A phenylalanine in a loop, right beside a proline, is the landmark of this site on a YqcC-like domain-containing protein from Gammaproteobacteria. The binder is a helical minibinder of 77 residues. All the structures and binding outcomes here come from computer prediction, and none is an experimental measurement.

Target: MAKYQQTQALLDAIEAQLQQLELWQSQPPSAAALASEQPFAVDTLHFHQWLQFILLPRMRALIDGRLMLPENIAISPMAAQVYQAHIQQDNGYLILVEHIRQLDVLLSGQDPLQDDDAAEHE

Starting binder: SEPEEELEEVVVRLVFYLKMKYGVPDVEEIARRFLRYVRENGGITKETVIRVFEAMVEVLKEGGTEEDIEEVLERAR

Modelled complex:
Amino acid sequence: MAKYQQTQALLDAIEAQLQQLELWQSQPPSAAALASEQPFAVDTLHFHQWLQFILLPRMRALIDGRLMLPENIAISPMAAQVYQAHIQQDNGYLILVEHIRQLDVLLSGQDPLQDDDAAEHE
Amino acid sequence: SEPEEELEEVVVRLVFYLKMKYGVPDVEEIARRFLRYVRENGGITKETVIRVFEAMVEVLKEGGTEEDIEEVLERAR
């Protein structure tokens, strides 16, 4: 399915960008940290760790199993706000957010970073 | 400043969870108000931030609105 191939390419791009930012780590968090029941594991994982150890493996497992991909996804507004200050110091964070935005658009059909001014057309 | 920056990341992620899980539309305003609450309560713990968030979730489960969620923050002051 072309959607699986496009999704896989975006996951690979996210991984590569995390590596460029030196956020990709070889040692996983503890099993307890990965088992967090809080949203996005906010109590135990930084956002880049949630991307590396929760989001990417889950998405890849869905692709490998030919299962339905999430259609109600909007991670990029959160990513943009999390990295707002970092983007000013390193454009690589903007590239990361852009890859996540493309994933949102591919899976949901909507650009969650688009301002309301585009919705004023009538 | 590392503990404050870490708490603000937690707030952002929790607020956007409300959009993803419960369909709350104006999460950016909620995020701004929640971040202001954290900044105005220096020394607040991650546990307290999560407890305030859980109160917002309870309001939503009872059929509450964005305005009711914002009142959770006013009550927490």
């Amino acid at each position: 399915m072309a959607k699986y191939q496009q999704t896989q390419a975006l996951l690979d791009a996210i991984e590569a960008q995390l590596q460029q930012l030196e956020l990709w780590q070889s040692q996983p968090p503890s099993a307890a940290a990965l088992a967090s029941e809080q949203p996005f594991a906010v109590d135990t994982l930084h956002f880049h760790q949630w991307l590396q150890f929760i989001l990417l493996p889950r998405m890849r497992a869905l692709i490998d199993g030919r299962l339905m991909l999430p259609e109600n996804i909007a991670i990029s507004p959160m990513a943009a706000q999390v990295y707002q200050a970092h983007i000013q110091q390193d454009n690589g964070y903007l590239i990361l957010v852009e890859h996540i935005r493309q994933l949102d658009v591919l899976l949901s059909g909507q650009d969650p970073l688009q301002d309301d001014d585009a919705a004023e057309h009538e | 400043s590392e503990p404050e920056e870490e708490l603000e990341e937690v707030v952002v992620r929790l607020v956007f969870y409300l959009k993803m899980k419960y369909g709350v539309p104006d999460v950016e305003e909620i995020a701004r108000r929640f971040l202001r609450y954290v900044r105005e309560n220096g020394g607040i713990t991650k546990e307290t931030v999560i407890r305030v968030f859980e109160a917002m979730v309870e309001v939503l489960k009872e059929g509450g609105t964005e305005e009711d969620i914002e009142e959770v923050l006013e009550r927490a002051r």

The binder's first helix lies across the target's loop residues Pro39, Phe40, Val42 and His46 and its helical residues Phe47, Pro77, Met78, Gln81 and Val82. The binder's third helix reaches target Pro39 and Asp43. Mutations are always in the binder, and each design is built on and compared with the template, meaning the best design so far.

Val12→Met + Phe16→Trp + Ile50→Gly is predicted to impair binding severely. In the template, Val12 rests on the target's Gln81 and Val82, Phe16 on Pro77 and Met78, and Ile50 on Asp43. The mutant has no reliable bound pose to inspect, but larger side chains may crowd the target helix, while glycine removes packing and can loosen the binder's third helix.

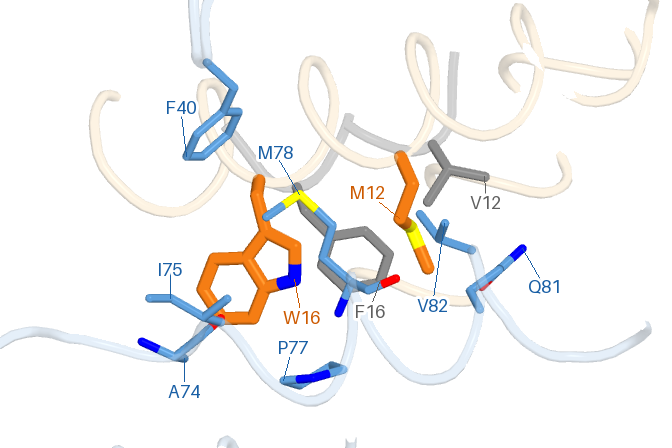
Phe16→Trp and Val12→Met overlaid on the template's pose near Pro77, Met78, Gln81 and Val82, with old side chains gray, new ones orange and target residues blue. Throughout, dashed lines are the polar contacts of just the one model drawn; the discussion ignores those that don't recur across predictions.

With Glu9→Tyr + Leu14→Tyr + Ile50→His, the modelled interaction gets much weaker, and the binder cannot be placed with confidence. Glu9 normally hydrogen-bonds to the backbone of target Phe47, and Leu14 fits against Pro39 and Val42. Tyrosine rings may suit neither spot, though the histidine could also contribute.

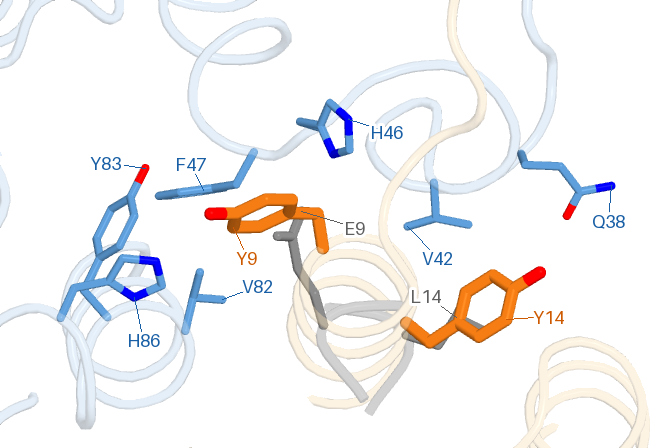
Glu9→Tyr and Leu14→Tyr overlaid on the template's pose near target Val42, His46, Phe47 and Val82.

Arg13→Met + Glu28→Asp + Glu70→Leu is predicted to improve binding greatly. Binder position 13, on the first helix, sits among the target's Phe40, Val42, Phe47 and Met78. Methionine keeps that packing while giving up arginine's hydrogen bonds to the backbone of Phe40 and Leu45, and binder Glu9 now also lies against Phe47. Taking a charge out of such greasy surroundings is a plausible benefit, although the other mutations, which make no lasting target contact, may help too. All three enter the template.

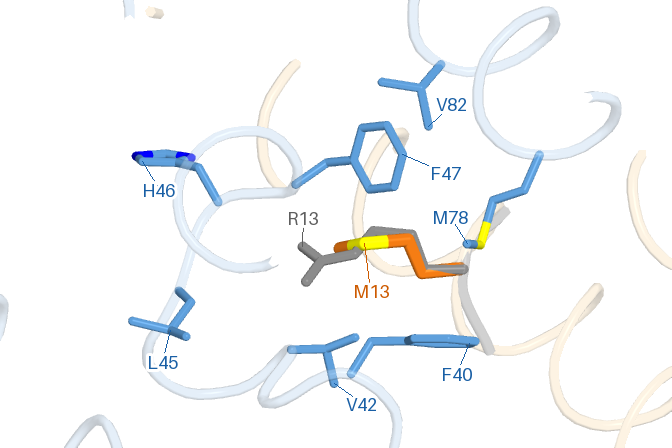
Arg13→Met among target Phe40, Val42, Phe47 and Met78.

Glu5→His + Glu6→Tyr + Lys46→Arg is expected to hurt badly. Binder Glu5 only grazes target His86, Glu6 lies against His46, and binder Lys46 meets Asp43. No dependable pose remains, but losing acidic side chains beside the target's histidines looks a bigger chemical change than exchanging one base for another.

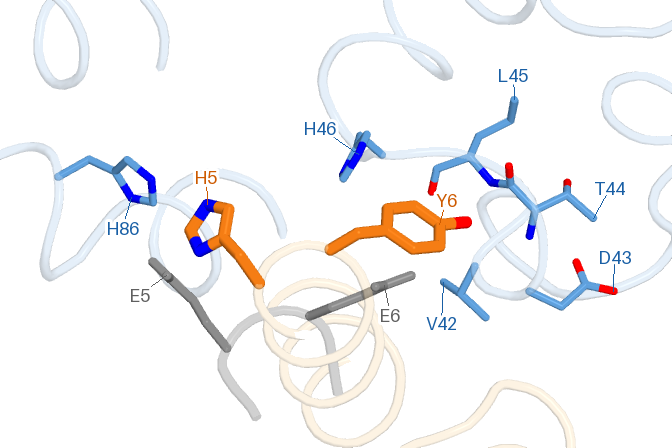
Glu6→Tyr and Glu5→His near target His46 and His86.

Under Phe16→Tyr + Met20→Gly + Arg32→Glu, the modelled interface deteriorates sharply, leaving the binder's placement uncertain. Phe16 covers target Pro77, Met78 and Gln81, Met20 leans on Phe40, and Arg32 has no steady partner on the target. Glycine is a reasonable suspect because it both removes a hydrophobic side chain and favors helix fraying.

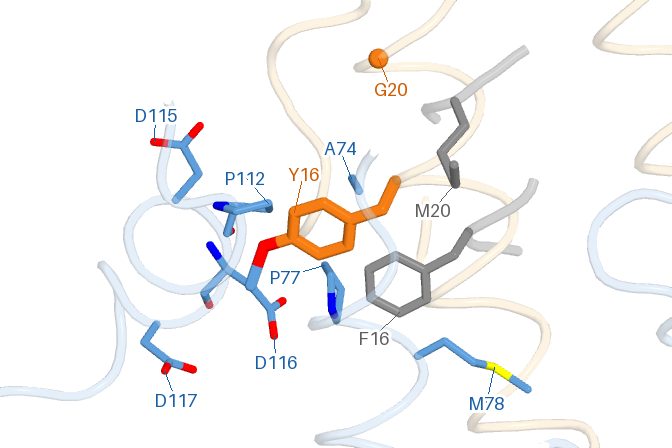
Phe16→Tyr and Met20→Gly near target Ala74, Pro77 and Met78.

Glu6→Pro + Asp28→Arg + Arg32→Tyr makes the modelled interaction far weaker, with no trustworthy pose. Of the residues replaced, only Glu6 holds a contact with the target, at His46. Proline removes that carboxylate and may distort the start of the binder's first helix.

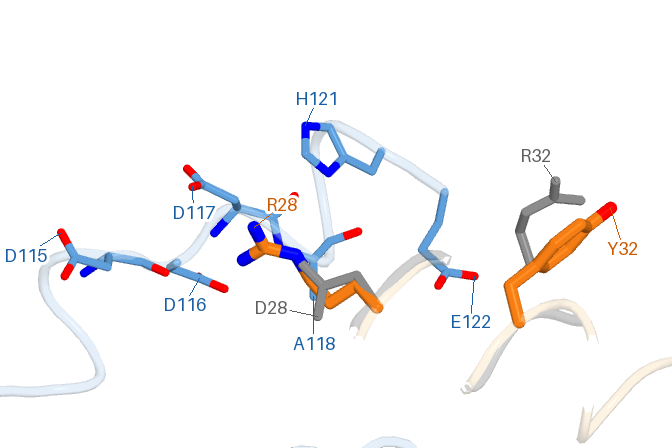
Asp28→Arg and Arg32→Tyr overlaid on the template's pose near target Asp115, Asp116, Asp117 and Glu122.

For Met13→Arg + Asp28→Pro, binding is predicted to be strongly impaired. Arginine recovers its backbone hydrogen bonds to target Phe40 and Leu45, and others form with His46 and Asp43. However, binder Glu9 loses its packing on Phe47, Val12 on Val82, and Ile50 on Asp43. This supports the idea that the pocket prefers a nonpolar residue even at the cost of hydrogen bonds, though a proline in the second helix may share the blame.

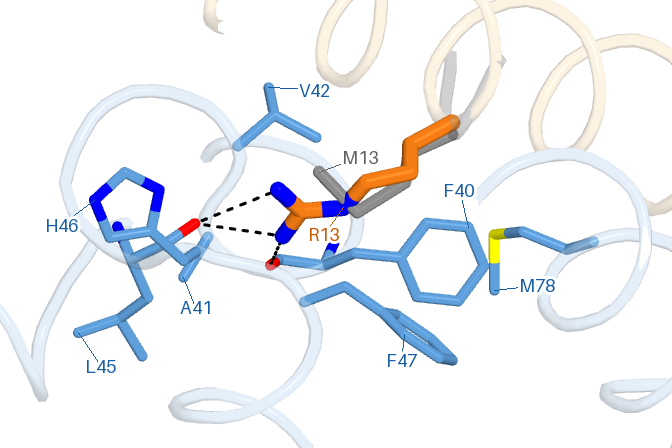
Met13→Arg beside target Phe40, Leu45, Phe47 and Met78.

Arg32→Glu + Leu35→Tyr is expected to hurt. Both positions are on the binder's second helix, where Leu35 just brushes target Gln81 and neither replacement finds a stable partner. So small a change in contacts does not explain the outcome.

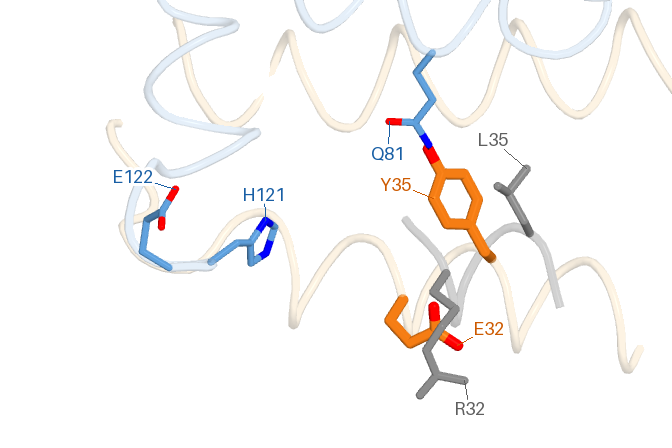
Leu35→Tyr and Arg32→Glu with target Gln81, His121 and Glu122.

With Val12→Ile + Phe16→Tyr, the modelled interaction gets stronger. Isoleucine stays against target Gln81 and Val82 with a little more bulk. Tyrosine keeps the ring over Pro77, Met78 and Gln81 and adds a hydrogen bond to Gln81. Either could account for the gain, and both join the template. The earlier loss involving Tyr16 therefore probably came from its companion mutations.

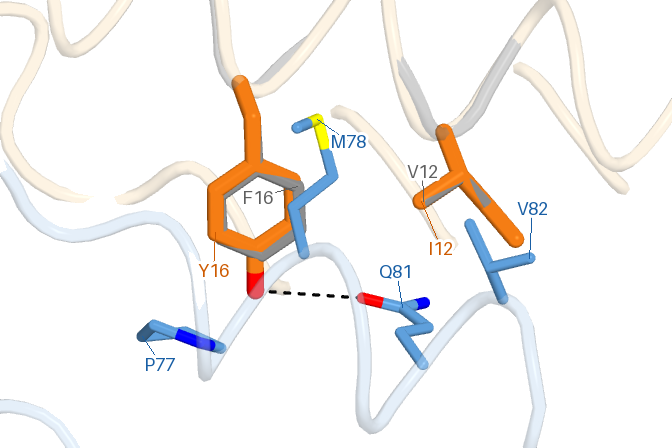
Phe16→Tyr and Val12→Ile against target Pro77, Met78, Gln81 and Val82.

Tyr17→Trp + Met20→Gly + Pro25→Lys is predicted to impair binding heavily. Tryptophan still reaches target Pro39 and Phe40, but glycine gives up methionine's contact with Phe40, and Lys25 stays clear of the target. The binder shifts, and its Ile50 comes off Asp43. Gly20 has again accompanied a large loss, which suggests that Phe40 needs covering from this side.

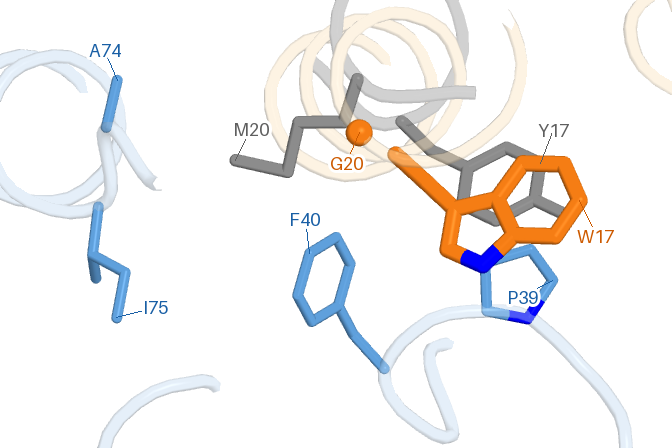
Tyr17→Trp and Met20→Gly around target Pro39 and Phe40.

Gly43→Arg + Ala55→Glu leaves the modelled interface essentially unchanged. These positions, in a binder loop and the third helix, have no persistent target contact before or after, which probably explains why they accept charges. The template stays as it is.

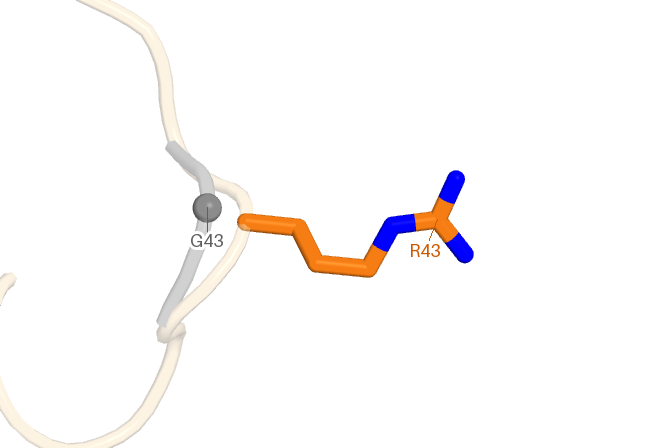
Gly43→Arg, with no target residue close enough to draw.

Glu5→Thr + Glu9→Trp + Tyr16→Phe is expected to hurt a great deal, and no convincing pose emerges. By now, binder Glu5 hydrogen-bonds to target His86, while Glu9 nestles against His46, Phe47 and Val82 and still bonds to the Phe47 backbone. Phe16 served in earlier templates, so the lost glutamates are likelier causes. Tryptophan in particular cannot accept a hydrogen bond as a carboxylate does.

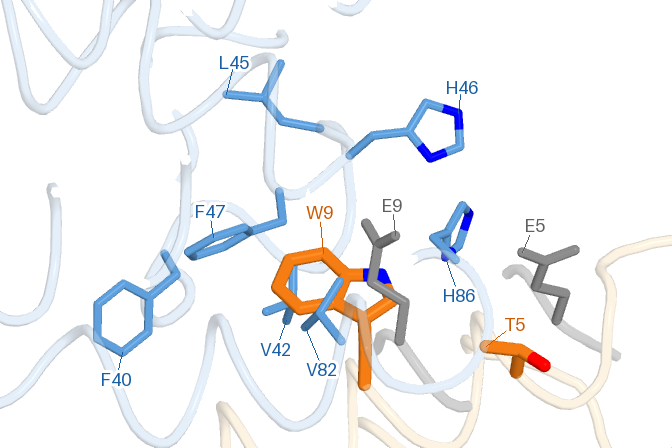
Glu9→Trp and Glu5→Thr near target His46, Phe47, Val82 and His86.

The pair Glu6→Ser + Glu54→Thr makes the modelled interface deteriorate drastically, and the pose becomes unreliable. Glu54, on the third helix, hardly reaches target Gln38, whereas Glu6 lies against His46. Serine may be too short, or lack the charge, to partner that histidine.

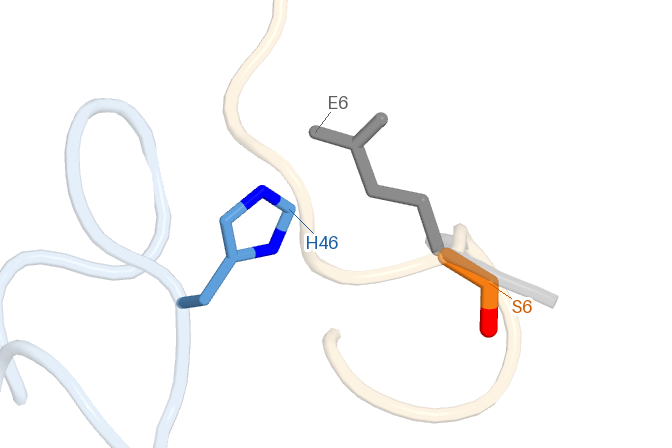
Glu6→Ser overlaid on the template's pose beside target His46.

With Leu14→Met + Tyr17→Phe + Leu35→Tyr, the modelled interaction becomes much weaker. Met14 keeps target Val42 but loses Pro39, Phe17 keeps Pro39 but loses Phe40, and Tyr35 remains out of contact. Farther along the helix, Glu5 loses its bond to His86 and Glu9 its packing on Phe47 and Val82. Even conservative swaps at the target loop seem able to unseat the helix, though Tyr35 was also in an earlier weaker design.

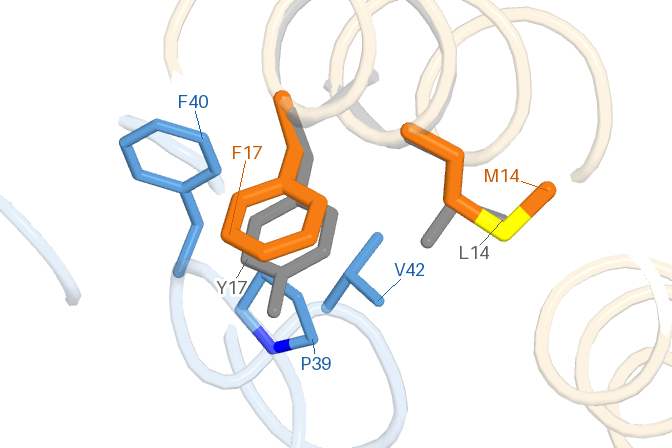
Tyr17→Phe and Leu14→Met against target Pro39, Phe40 and Val42.

Glu6→Asp + Val11→Ala + Ala31→Arg is expected to help. Aspartate preserves both the negative charge and the contact with target His46, and position 11 stays off the interface. From the second helix, Arg31 lies along Gln81, which alanine scarcely reached, and hydrogen-bonds to it, while Tyr16 loses its own bond there. That longer reach may be the benefit, but it is not isolated. All three mutations are carried forward.

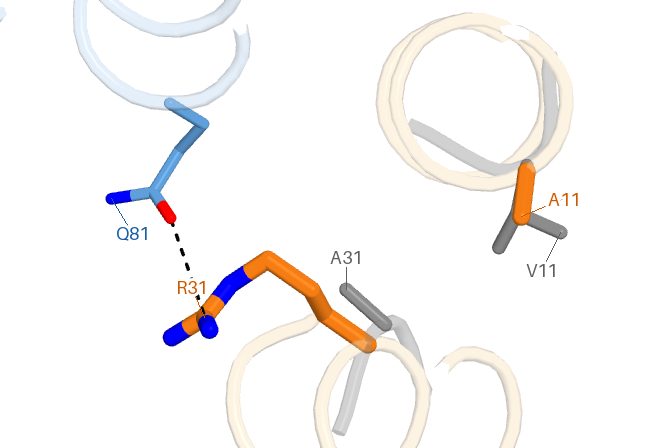
Ala31→Arg and Val11→Ala, with target Gln81.

Tyr16→His + Asp28→Glu + Ile50→Tyr is predicted to impair binding severely, with no well-defined pose. Histidine offers target Pro77 and Met78 a smaller, more polar ring, and tyrosine may be too bulky where Ile50 meets Val42 and Asp43. Glu28, present in the starting binder, is a less obvious suspect.

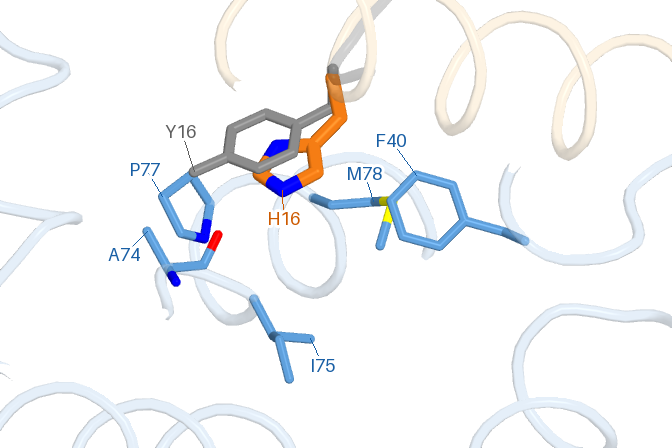
Tyr16→His overlaid on the template's pose near target Pro77 and Met78.

Under Asp6→Ser + Ile12→Leu + Asp28→Asn, the modelled interface deteriorates greatly, and the binder's position is uncertain. Serine again removes the acid beside target His46. Leucine branches farther from the backbone than isoleucine or valine and may fit Gln81 and Val82 less well. Asp28 has no regular target contact to lose.

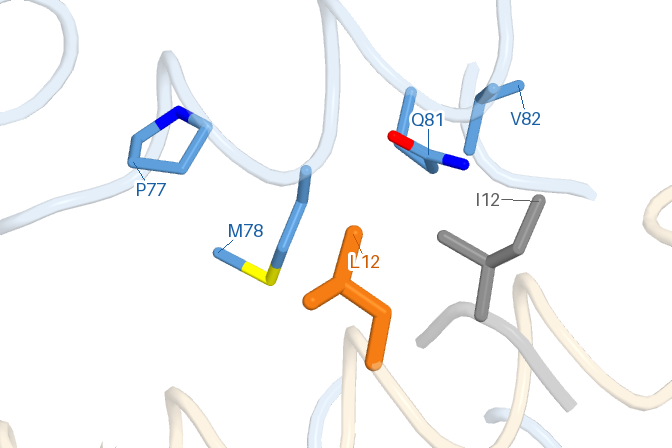
Ile12→Leu near target Met78, Gln81 and Val82.

The best design overall carries Glu6→Asp + Val11→Ala + Val12→Ile + Arg13→Met + Phe16→Tyr + Glu28→Asp + Ala31→Arg + Glu70→Leu. It has a confidently modelled interface and is predicted to bind far better than the starting binder.

Its sequence: SEPEEDLEEVAIMLVYYLKMKYGVPDVDEIRRRFLRYVRENGGITKETVIRVFEAMVEVLKEGGTEEDILEVLERAR

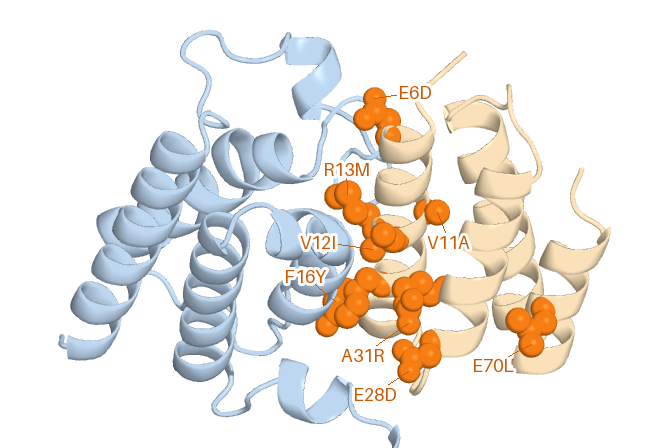
The whole final complex, with the target pale blue, the binder pale orange and side chains that differ from the start as orange spheres.

For this target, the predictions favor a helix with a nonpolar center, although mutations always came in groups and each preference is an inference. Binder position 13 does best with methionine among target Phe40, Val42, Phe47 and Met78. Binder Val10, Leu14, Tyr17 and Met20 cover the target's Pro39, Phe40 and Val42 loop, backed by Ile50 and Phe53 from the third helix. The target's helical patch suits a beta-branched residue at binder position 12 and tyrosine or phenylalanine at 16.

Around that center, the predictions favor acids at binder positions 5, 6 and 9, facing the target's His86, His46 and Phe47 backbone. Binder Arg31 provides a hydrogen bond to Gln81, and Lys46 sits by Asp43. Avoid burying a charge at binder position 13, putting glycine at 20 or 50, shrinking 6 to serine, or introducing bulky rings at 9, 14 or 50, since all of these accompany large predicted losses.